This target asks a binder to do two unlike jobs at once. Its site offers a greasy, aromatic surface, with Trp148, Ile149, Ile137, Leu145 and Pro146 close together, but that surface is threaded with polar and charged groups such as Asn125, Ser142, Lys74 and Arg3. A binder needs enough hydrophobic surface to cover the first set without burying charge or leaving the second set unanswered. The target is an ABC transporter ATP-binding protein from Enterococcus, possibly a single domain of it.

Target sequence: MERNQVVSILKNNGYLEIDNQAKTVKITQKYKEAVYEKLDSNHVAIFTENSVSIIPKDPLRAFSGVNKVVYTWKGYDLYLNSTNANKAAAGIGIAGVLAAFIPDPIVSKALAAALGIASGLIAYNNAAGRGVIIAYIGLPTSSSLPHWITSQ

The binder is a 90-residue helical miniprotein. Its third and fourth helices, and the loops that follow each of them, supply most of the contacts.

Starting binder sequence: SEKEKQREKAQELKDQFIEKLKEADKEGAKEVTNKMIELLKTKEGKEAMKEAHEEIIDYVFENFDEEKDEELFEIFFNMSYILFLFQGLQ

Backbone model:
């Protein structure tokens, strides 16, 4: 059973704030700064309290689906647009793709390796070319594993 | 409707899984999980099982503590991972 430490590492390194009583997860300023540092001139980052999306500045360059991550107290949802889902399924450059919106190089490499194991499931669920959503479950104090995958 | 039939099947399997989980019945939980996999073969079954699975998730995290209830969480995580693995080979 493949488990990862994505949320716990991000919390411990100051990228996420967890409130166990309110059952909330918040993206910190440190997280935002790390994303902006890597953001290229052709994209913008859009933050909510618990999510980040990477969107092209030119809407004519938009691909089917979105690239984002949504954190919750019980886990997180990883959205890959059609192009990045194809890269993930092929094992091509996915760590660099993840580093654009998930800070910490240990985390992005570990998640890229986990996605490589799921490459067939990613290809299957991206067959219509709309991108995928991979849902991970686990408390921020422990580890996470994927529990669901679907098309966007 | 087919959607309602699949939803009812998924809800029944959810209740059965929770019963096996509370009994720490690893083999019974595996048998229920195998039945859940059959629902993943159709769009309606997959949608119904997603709903039921999310309800199982909520039940587990509301009622149990991963540090105190390690065996129960292992049974639950194993079911969740198996459902994930079988979503692309239909």
């Amino acid at each position: 059973m493949e488990r990862n430490q994505v949320v716990s590492i991000l919390k411990n390194n100051g990228y996420l704030e967890i409130d166990n009583q309110a059952k909330t997860v918040k993206i910190t300023q440190k997280y935002k700064e790390a994303v902006y540092e890597k953001l290229d001139s052709n994209h913008v980052a859009i933050f909510t309290e618990n999510s980040v999306s990477i969107i092209p500045k030119d809407p004519l360059r938009a691909f089917s689906g979105v690239n984002k991550v949504v954190y919750t107290w019980k886990g997180y949802d990883l959205y890959l647009n059609s192009t990045n889902a194809n890269k993930a399924a092929a094992g091509i450059g996915i760590a660099g793709v993840l580093a654009a919106f998930i800070p910490d190089p240990i985390v992005s490499k570990a998640l890229a390796a986990a996605l490589g194991i799921a490459s067939g499931l990613i290809a299957y669920n991206n067959a219509a070319g709309r991108g995928v959503i991979i849902a991970y479950i686990g408390l921020p104090t422990s580890s996470s594993l994927p529990h669901w995958i679907t098309s966007q | 409707s087919e959607k309602e039939k699949q939803r009812e099947k998924a809800q029944e399997l959810k209740d059965q899984f929770i019963e096996k989980l509370k009994e720490a019945d690893k083999e019974g939980a595996k048998e229920v999980t195998n039945k859940m996999i059959e629902l993943l073969k159709t769009k309606e079954g997959k949608e119904a099982m997603k709903e039921a699975h999310e309800e199982i998730i909520d039940y587990v995290f509301e009622n149990f503590d991963e540090e105190k209830d390690e065996e129960l969480f292992e049974i639950f995580f194993n079911m969740s991972y198996i459902l994930f693995l079988f979503q692309g080979l239909q």

Every structure here is a computer prediction, and every verdict on binding is a model's judgment of those predicted interfaces, not a laboratory measurement. Each round changes the baseline, meaning the best design so far, and a replacement is carried forward only if the predicted binding improves.

Would the binder be predicted to bind better or worse after Glu66Lys + Gln90Tyr?

Result: Worse, apparently, so the baseline stays. Glu66 sits in the loop between the binder's helices 3 and 4, where it hydrogen-bonds to the target's Ser142. Lys66 loses that bond and rests against the target's Leu139 instead. At the binder's tail, Tyr90 makes only the same faint contact with the target's Tyr124 that Gln90 made. Swapping a negative charge for a positive one beside a polar partner may be part of the cost, but the two replacements came together and cannot be separated.

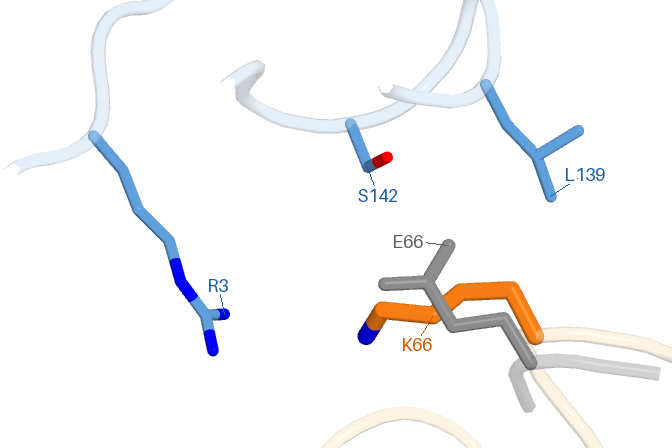
Close-up of Glu66Lys, with the old side chain in gray, the new one in orange and the target's Arg3, Leu139 and Ser142 in blue. Each close-up shows one of several predicted models, with close polar atoms joined by dashes; the discussion ignores those that don't recur across predictions.

If Lys46Ser were the only difference from the baseline, would predicted binding remain the same?

Result: No, it would be expected to decrease, and the baseline keeps its lysine. Lys46, on the binder's helix 3, does three things: it hydrogen-bonds to the target's Asn125, hydrogen-bonds to the backbone of the target's Ile149, and lies against the target's Trp148. Ser46 keeps only a weak touch on Trp148. The likely reason is size, since serine is too short to replace lysine's long, charged chain.

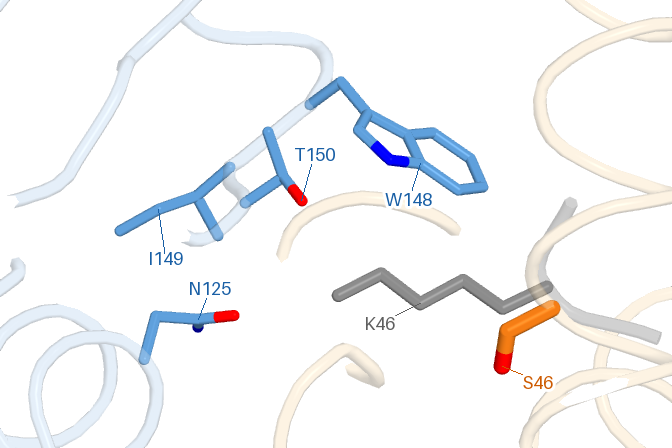
Close-up of Lys46Ser, with the target's Asn125, Trp148, Ile149 and Thr150.

What is the predicted binding consequence of Phe77Tyr for the target?

Result: Enhanced binding, by the model's estimate, and Tyr77 joins the baseline. Phe77, on the binder's helix 4, sits against the target's Met1, Arg3 and Leu145. Tyr77 holds all three and adds contact with the target's Ile137. Tyrosine keeps the aromatic ring while adding a polar hydroxyl, which probably suits a spot where greasy residues and an arginine meet.

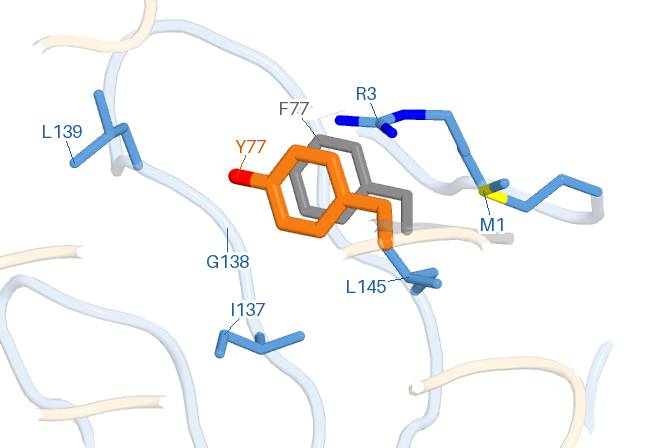
Close-up of Phe77Tyr, with the target's Met1, Arg3, Ile137, Gly138, Leu139 and Leu145.

Would the binder be predicted to bind better or worse after Glu66Gln + Phe84Arg?

Result: Much worse, in the model's view, and neither replacement is kept. In the baseline, Glu66 only grazes the target's Arg3, Leu139 and Ser142. Phe84, on helix 4, is buried among the target's Ala118, Leu121, Pro146, His147, Trp148 and Ile149. The model cannot settle on a reliable placement for the variant, so there are no new contacts to read. A charged arginine in so hydrophobic a pocket is a plausible culprit, though the pair does not prove it.

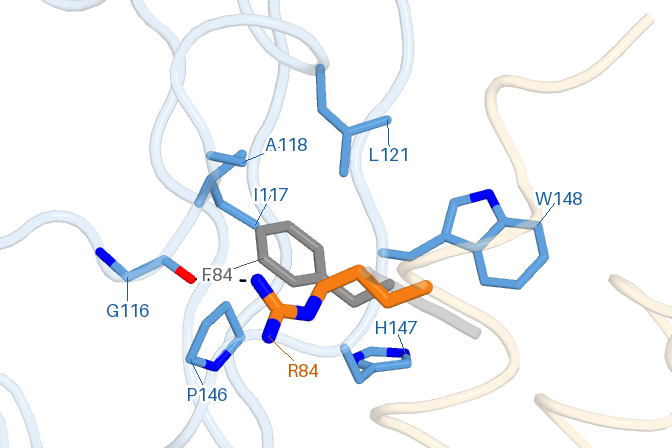
Close-up of Phe84Arg, with the target's Gly116, Ile117, Ala118, Leu121, Pro146, His147 and Trp148.

If Gln87Glu were the only difference from the baseline, would predicted binding remain the same?

Result: No, it would be expected to decrease sharply, so Gln87 stays. This residue lies in the loop after the binder's helix 4, against the target's Trp148 and Ile149, with a hydrogen bond to the backbone of Ile149. Glu87 keeps that bond and gains another to Trp148, but no longer rests against Ile149. Elsewhere, the binder's Glu66 forms a salt bridge with the target's Arg3, while the binder's His53 loses its contact with Trp148. These contacts do not explain so large a drop; the cost of placing a negative charge beside greasy residues is one possibility.

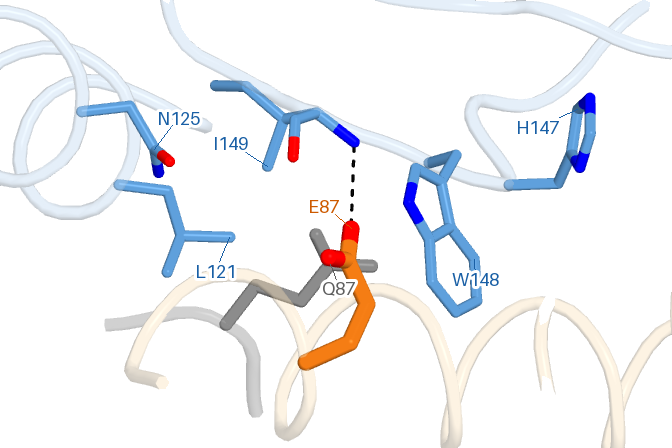
Close-up of Gln87Glu, with the target's Leu121, Asn125, His147, Trp148 and Ile149.

What is the predicted binding consequence of Lys46Gln + Phe76Tyr for the target?

Result: Strongly reduced binding, according to the model, and the baseline is unchanged. Lys46 has the same three roles as before, and Phe76, on the binder's helix 4, covers the target's Ile137. The variant has no dependable predicted placement, so its own contacts are unknown. Glutamine removes lysine's positive charge, which may matter here, but this round cannot divide the loss between the two positions.

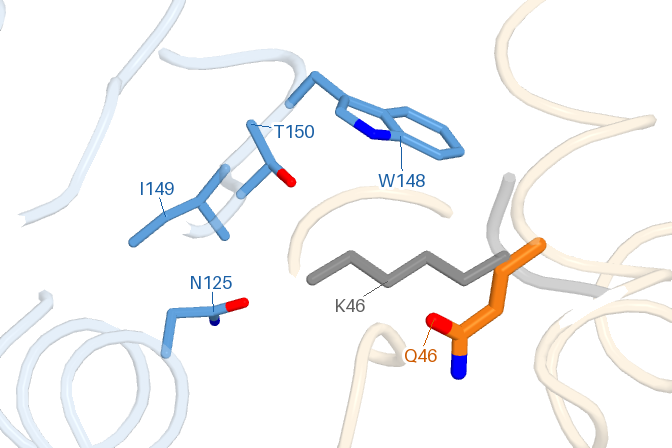
Close-up of Lys46Gln, with the target's Asn125, Trp148, Ile149 and Thr150.

Would the binder be predicted to bind better or worse after Asn78Ser + Leu83Met?

Result: Better, the model suggests, and both replacements enter the baseline. On the binder's helix 4, Asn78 rests against the target's Met1, while Ser78 only brushes it. Met83 stays against the target's Trp148, just as Leu83 did. The binder's His53 and Ile57 both lose contact with the target's His147. On contacts alone this looks like a small loss, so the gain is unexplained; methionine's longer, more flexible chain may suit the tryptophan.

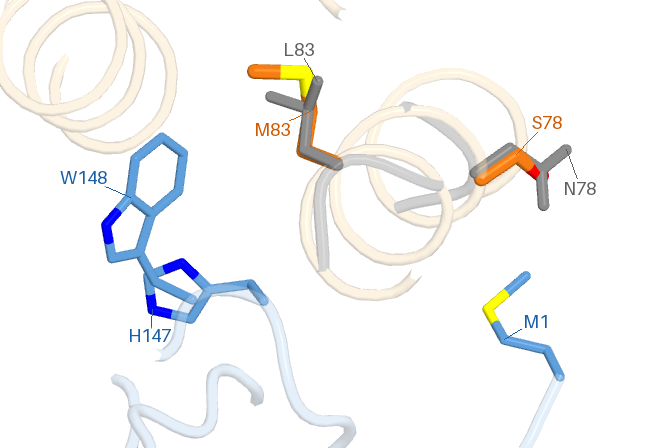
Close-up of Leu83Met and Asn78Ser, with the target's Met1, His147 and Trp148.

If Phe61Asp + Gln87Val were the only difference from the baseline, would predicted binding remain the same?

Result: No, it would be expected to decrease sharply, and both replacements are dropped. Phe61, on the binder's helix 3, lies across the target's Trp73, Lys74, Ile137 and Leu139. Gln87 covers the target's Trp148 and Ile149. No trustworthy placement emerges for the variant. Aspartate is small and charged where a large aromatic ring had been, which probably hurts, but the share owed to Val87 is unknown.

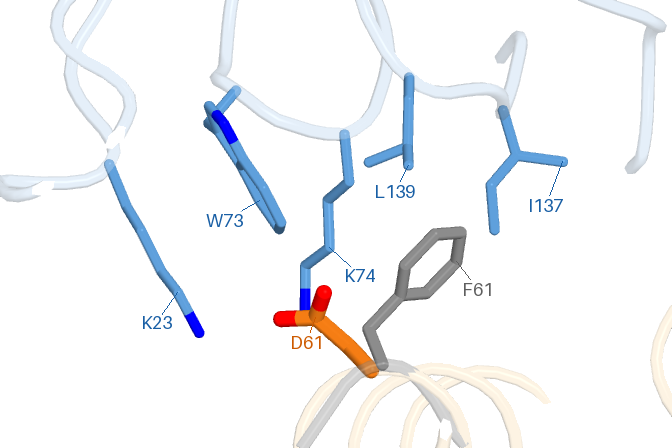
Close-up of Phe61Asp, with the variant laid onto the earlier design's pose and the target's Lys23, Trp73, Lys74, Ile137 and Leu139.

What is the predicted binding consequence of Gln16Glu + Tyr77Phe for the target?

Result: Reduced binding, by the model's estimate, so Tyr77 and Gln16 remain. Residue 16, on the binder's helix 1, has no lasting contact with the target in either form. Phe77 keeps the target's Arg3, Ile137 and Leu145 but loses Met1, and the binder's Ile57 loses the target's Lys74. This agrees with the earlier gain from Phe77Tyr and again hints that the hydroxyl helps, though Gln16Glu was changed at the same time.

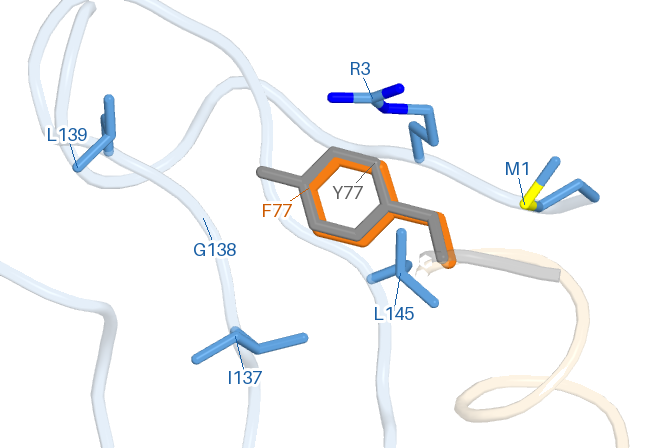
Close-up of Tyr77Phe, with the target's Met1, Arg3, Ile137, Gly138, Leu139 and Leu145.

Would the binder be predicted to bind better or worse after Glu66Ser + Tyr81Val?

Result: Much worse, the model indicates, and the baseline holds. Glu66 still makes only light contact with the target's Arg3, Leu139 and Ser142. Tyr81, on the binder's helix 4, covers the target's Met1, Glu2, Leu145 and Pro146. The variant's placement is too uncertain to interpret. Valine is far smaller than tyrosine and has no ring, so it could hardly cover the same surface, yet this pair alone cannot assign the blame.

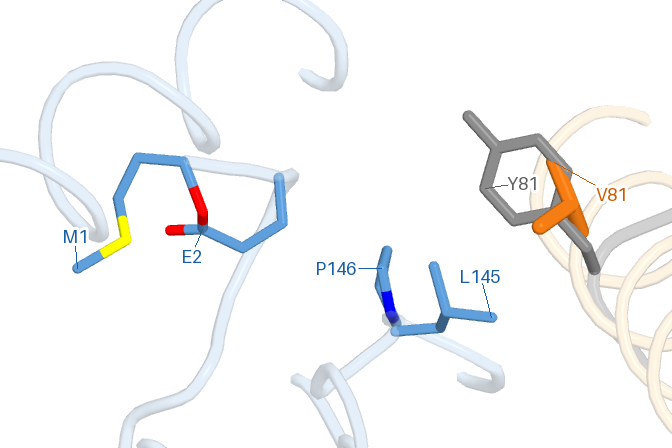
Close-up of Tyr81Val, with the target's Met1, Glu2, Leu145 and Pro146.

If Tyr81Leu were the only difference from the baseline, would predicted binding remain the same?

Result: No, it would be expected to decrease sharply, and Tyr81 stays. Leu81 keeps no lasting contact with the target, giving up Met1, Glu2, Leu145 and Pro146 together. The binder's Lys46 also loses its contact with the target's Trp148 and its hydrogen bond to the backbone of Ile149, while the binder's Ile57 gains the target's His147. Here position 81 is tested alone, and the likely lesson is that greasiness without the size of an aromatic ring is not enough.

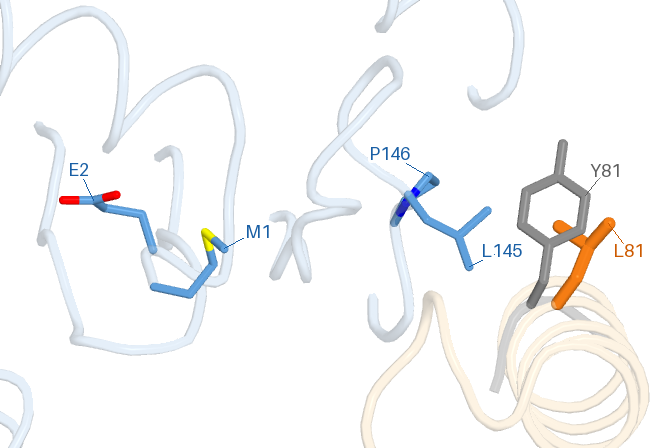
Close-up of Tyr81Leu, with the target's Met1, Glu2, Leu145 and Pro146.

What is the predicted binding consequence of Phe76Tyr for the target?

Result: Reduced binding, in the model's view, so Phe76 stays. Phe76 sits squarely against the target's Ile137, whereas Tyr76 only skims it. The added hydroxyl is polar and its neighbour is purely hydrophobic, which probably accounts for the poorer match. The same kind of replacement that helped at position 77 does not help one residue earlier.

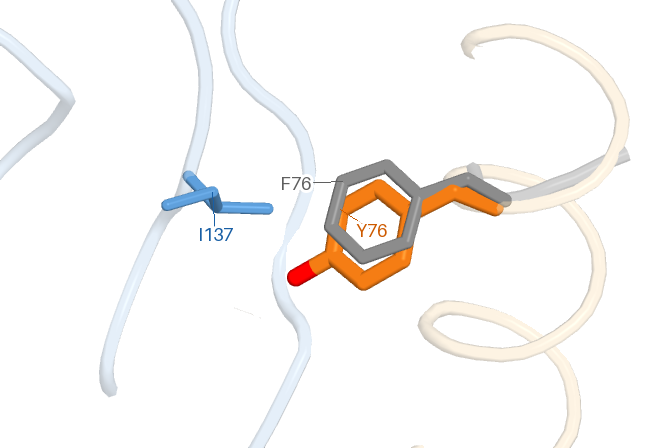
Close-up of Phe76Tyr, with the target's Ile137.

Would the binder be predicted to bind better or worse after Phe76Ile + Phe84Val?

Result: Much worse, as modelled, and both phenylalanines stay. Phe76 covers the target's Ile137, and Phe84 fills the pocket formed by Ala118, Leu121, Pro146, His147, Trp148 and Ile149. The variant has no placement firm enough to show new contacts. Both newcomers are hydrophobic but smaller and without a ring, so lost bulk is the likely problem, at one position or both.

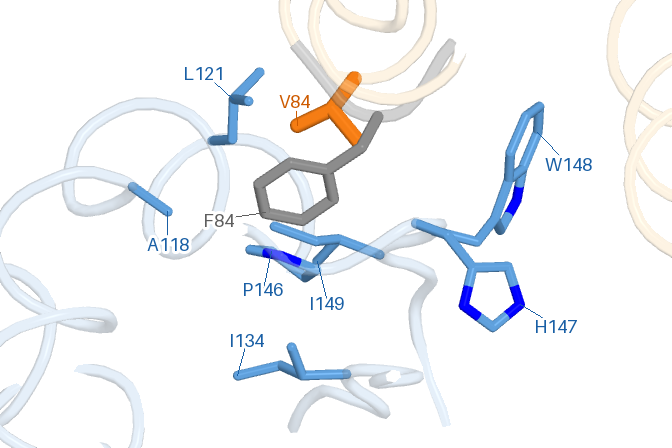
Close-up of Phe84Val, with the target's Ala118, Leu121, Ile134, Pro146, His147, Trp148 and Ile149.

If Lys46Arg + Leu85Lys were the only difference from the baseline, would predicted binding remain the same?

Result: No, it would be expected to increase, and both replacements are carried forward. Arg46 keeps the hydrogen bond to the target's Asn125 but gives up the contact with Trp148 and the bond to the backbone of Ile149. Lys85, on the binder's helix 4, skirts the target's Leu121 as lightly as Leu85 did. Elsewhere, the binder's Glu66 gains the target's Leu139, Tyr77 gains Gly138, and Tyr81 loses Glu2. These contacts do not clearly explain the improvement, though arginine does preserve the positive charge at position 46.

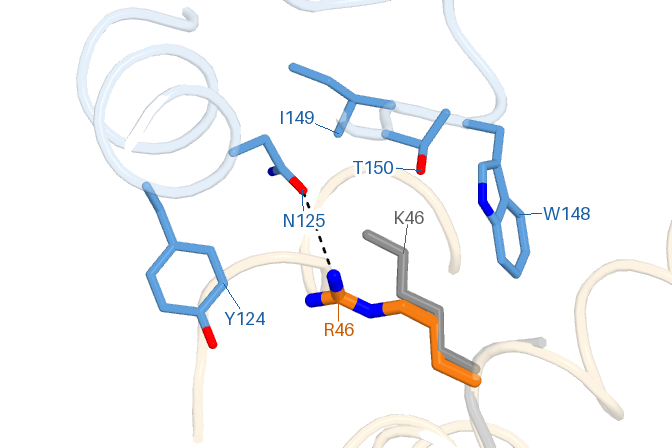
Close-up of Lys46Arg, with the target's Tyr124, Asn125, Trp148, Ile149 and Thr150.

What is the predicted binding consequence of Ile57Val + Gly88Leu for the target?

Result: Strongly reduced binding, the model predicts, and the baseline is kept. Val57, on the binder's helix 3, still covers the target's Ile137 and adds Lys74. Leu88, in the loop after helix 4, presses on the target's Leu121, which Gly88 scarcely met. Against those gains, the binder's Glu74 loses its salt bridge with the target's Arg3, and Glu66 loses Leu139. The lost charge pairing may contribute, but it hardly seems enough for so large a fall, and the two replacements are not separated.

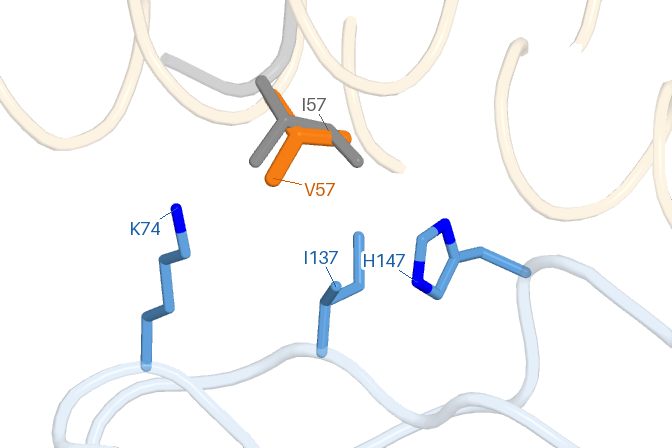
Close-up of Ile57Val, with the target's Lys74, Ile137 and His147.

The best design overall is therefore the baseline that entered that round. It differs from the start by Lys46Arg, Phe77Tyr, Asn78Ser, Leu83Met and Leu85Lys, and its predicted binding is far better than the starting design's.

Best design sequence: SEKEKQREKAQELKDQFIEKLKEADKEGAKEVTNKMIELLKTKEGREAMKEAHEEIIDYVFENFDEEKDEELFEIFYSMSYIMFKFQGLQ

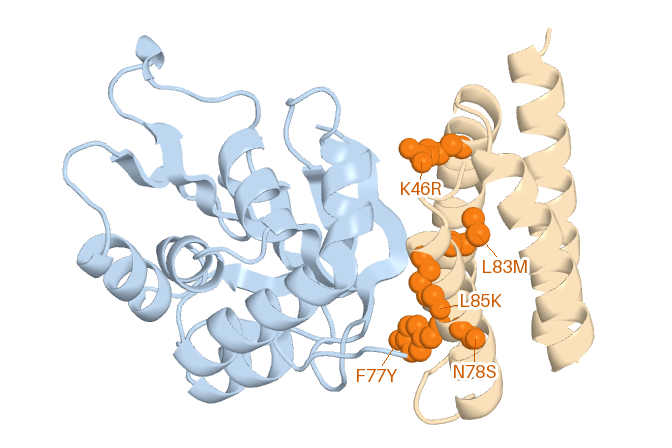
The whole final complex, with the target in pale blue, the binder in pale orange and the side chains that differ from the start as orange spheres.

What does this target want from a binder? The predictions favor a row of aromatic side chains on helix 4. Tyr81 has the clearest case, because leucine alone costs a great deal there. Phe76 should stay a plain phenylalanine against the target's Ile137, while position 77 favors tyrosine. Phe84 appears to need its bulk in the pocket around the target's Trp148, and Phe61 seems to need its ring near Ile137 and Leu139, although both were tested only alongside other replacements.

Around that core, position 46 favors a long, positively charged side chain near the target's Asn125: serine alone is worse, glutamine fares badly in a pair, and arginine arrives in a pair that improves. Gln87 is best left neutral, since glutamate alone is costly; valine also fails there, but in company. Every replacement of Glu66 came in a losing pair, so keeping it is the cautious choice. Met83 beside Trp148 is favored only as part of its pair with Ser78.

The things to avoid are charge in the greasy pockets, small side chains where rings now sit, and the assumption that a new contact means better binding. The binder's Leu40, Lys50, His53, Asp58 and Glu74 also touch the target in the best design, but none was replaced, so their importance remains open.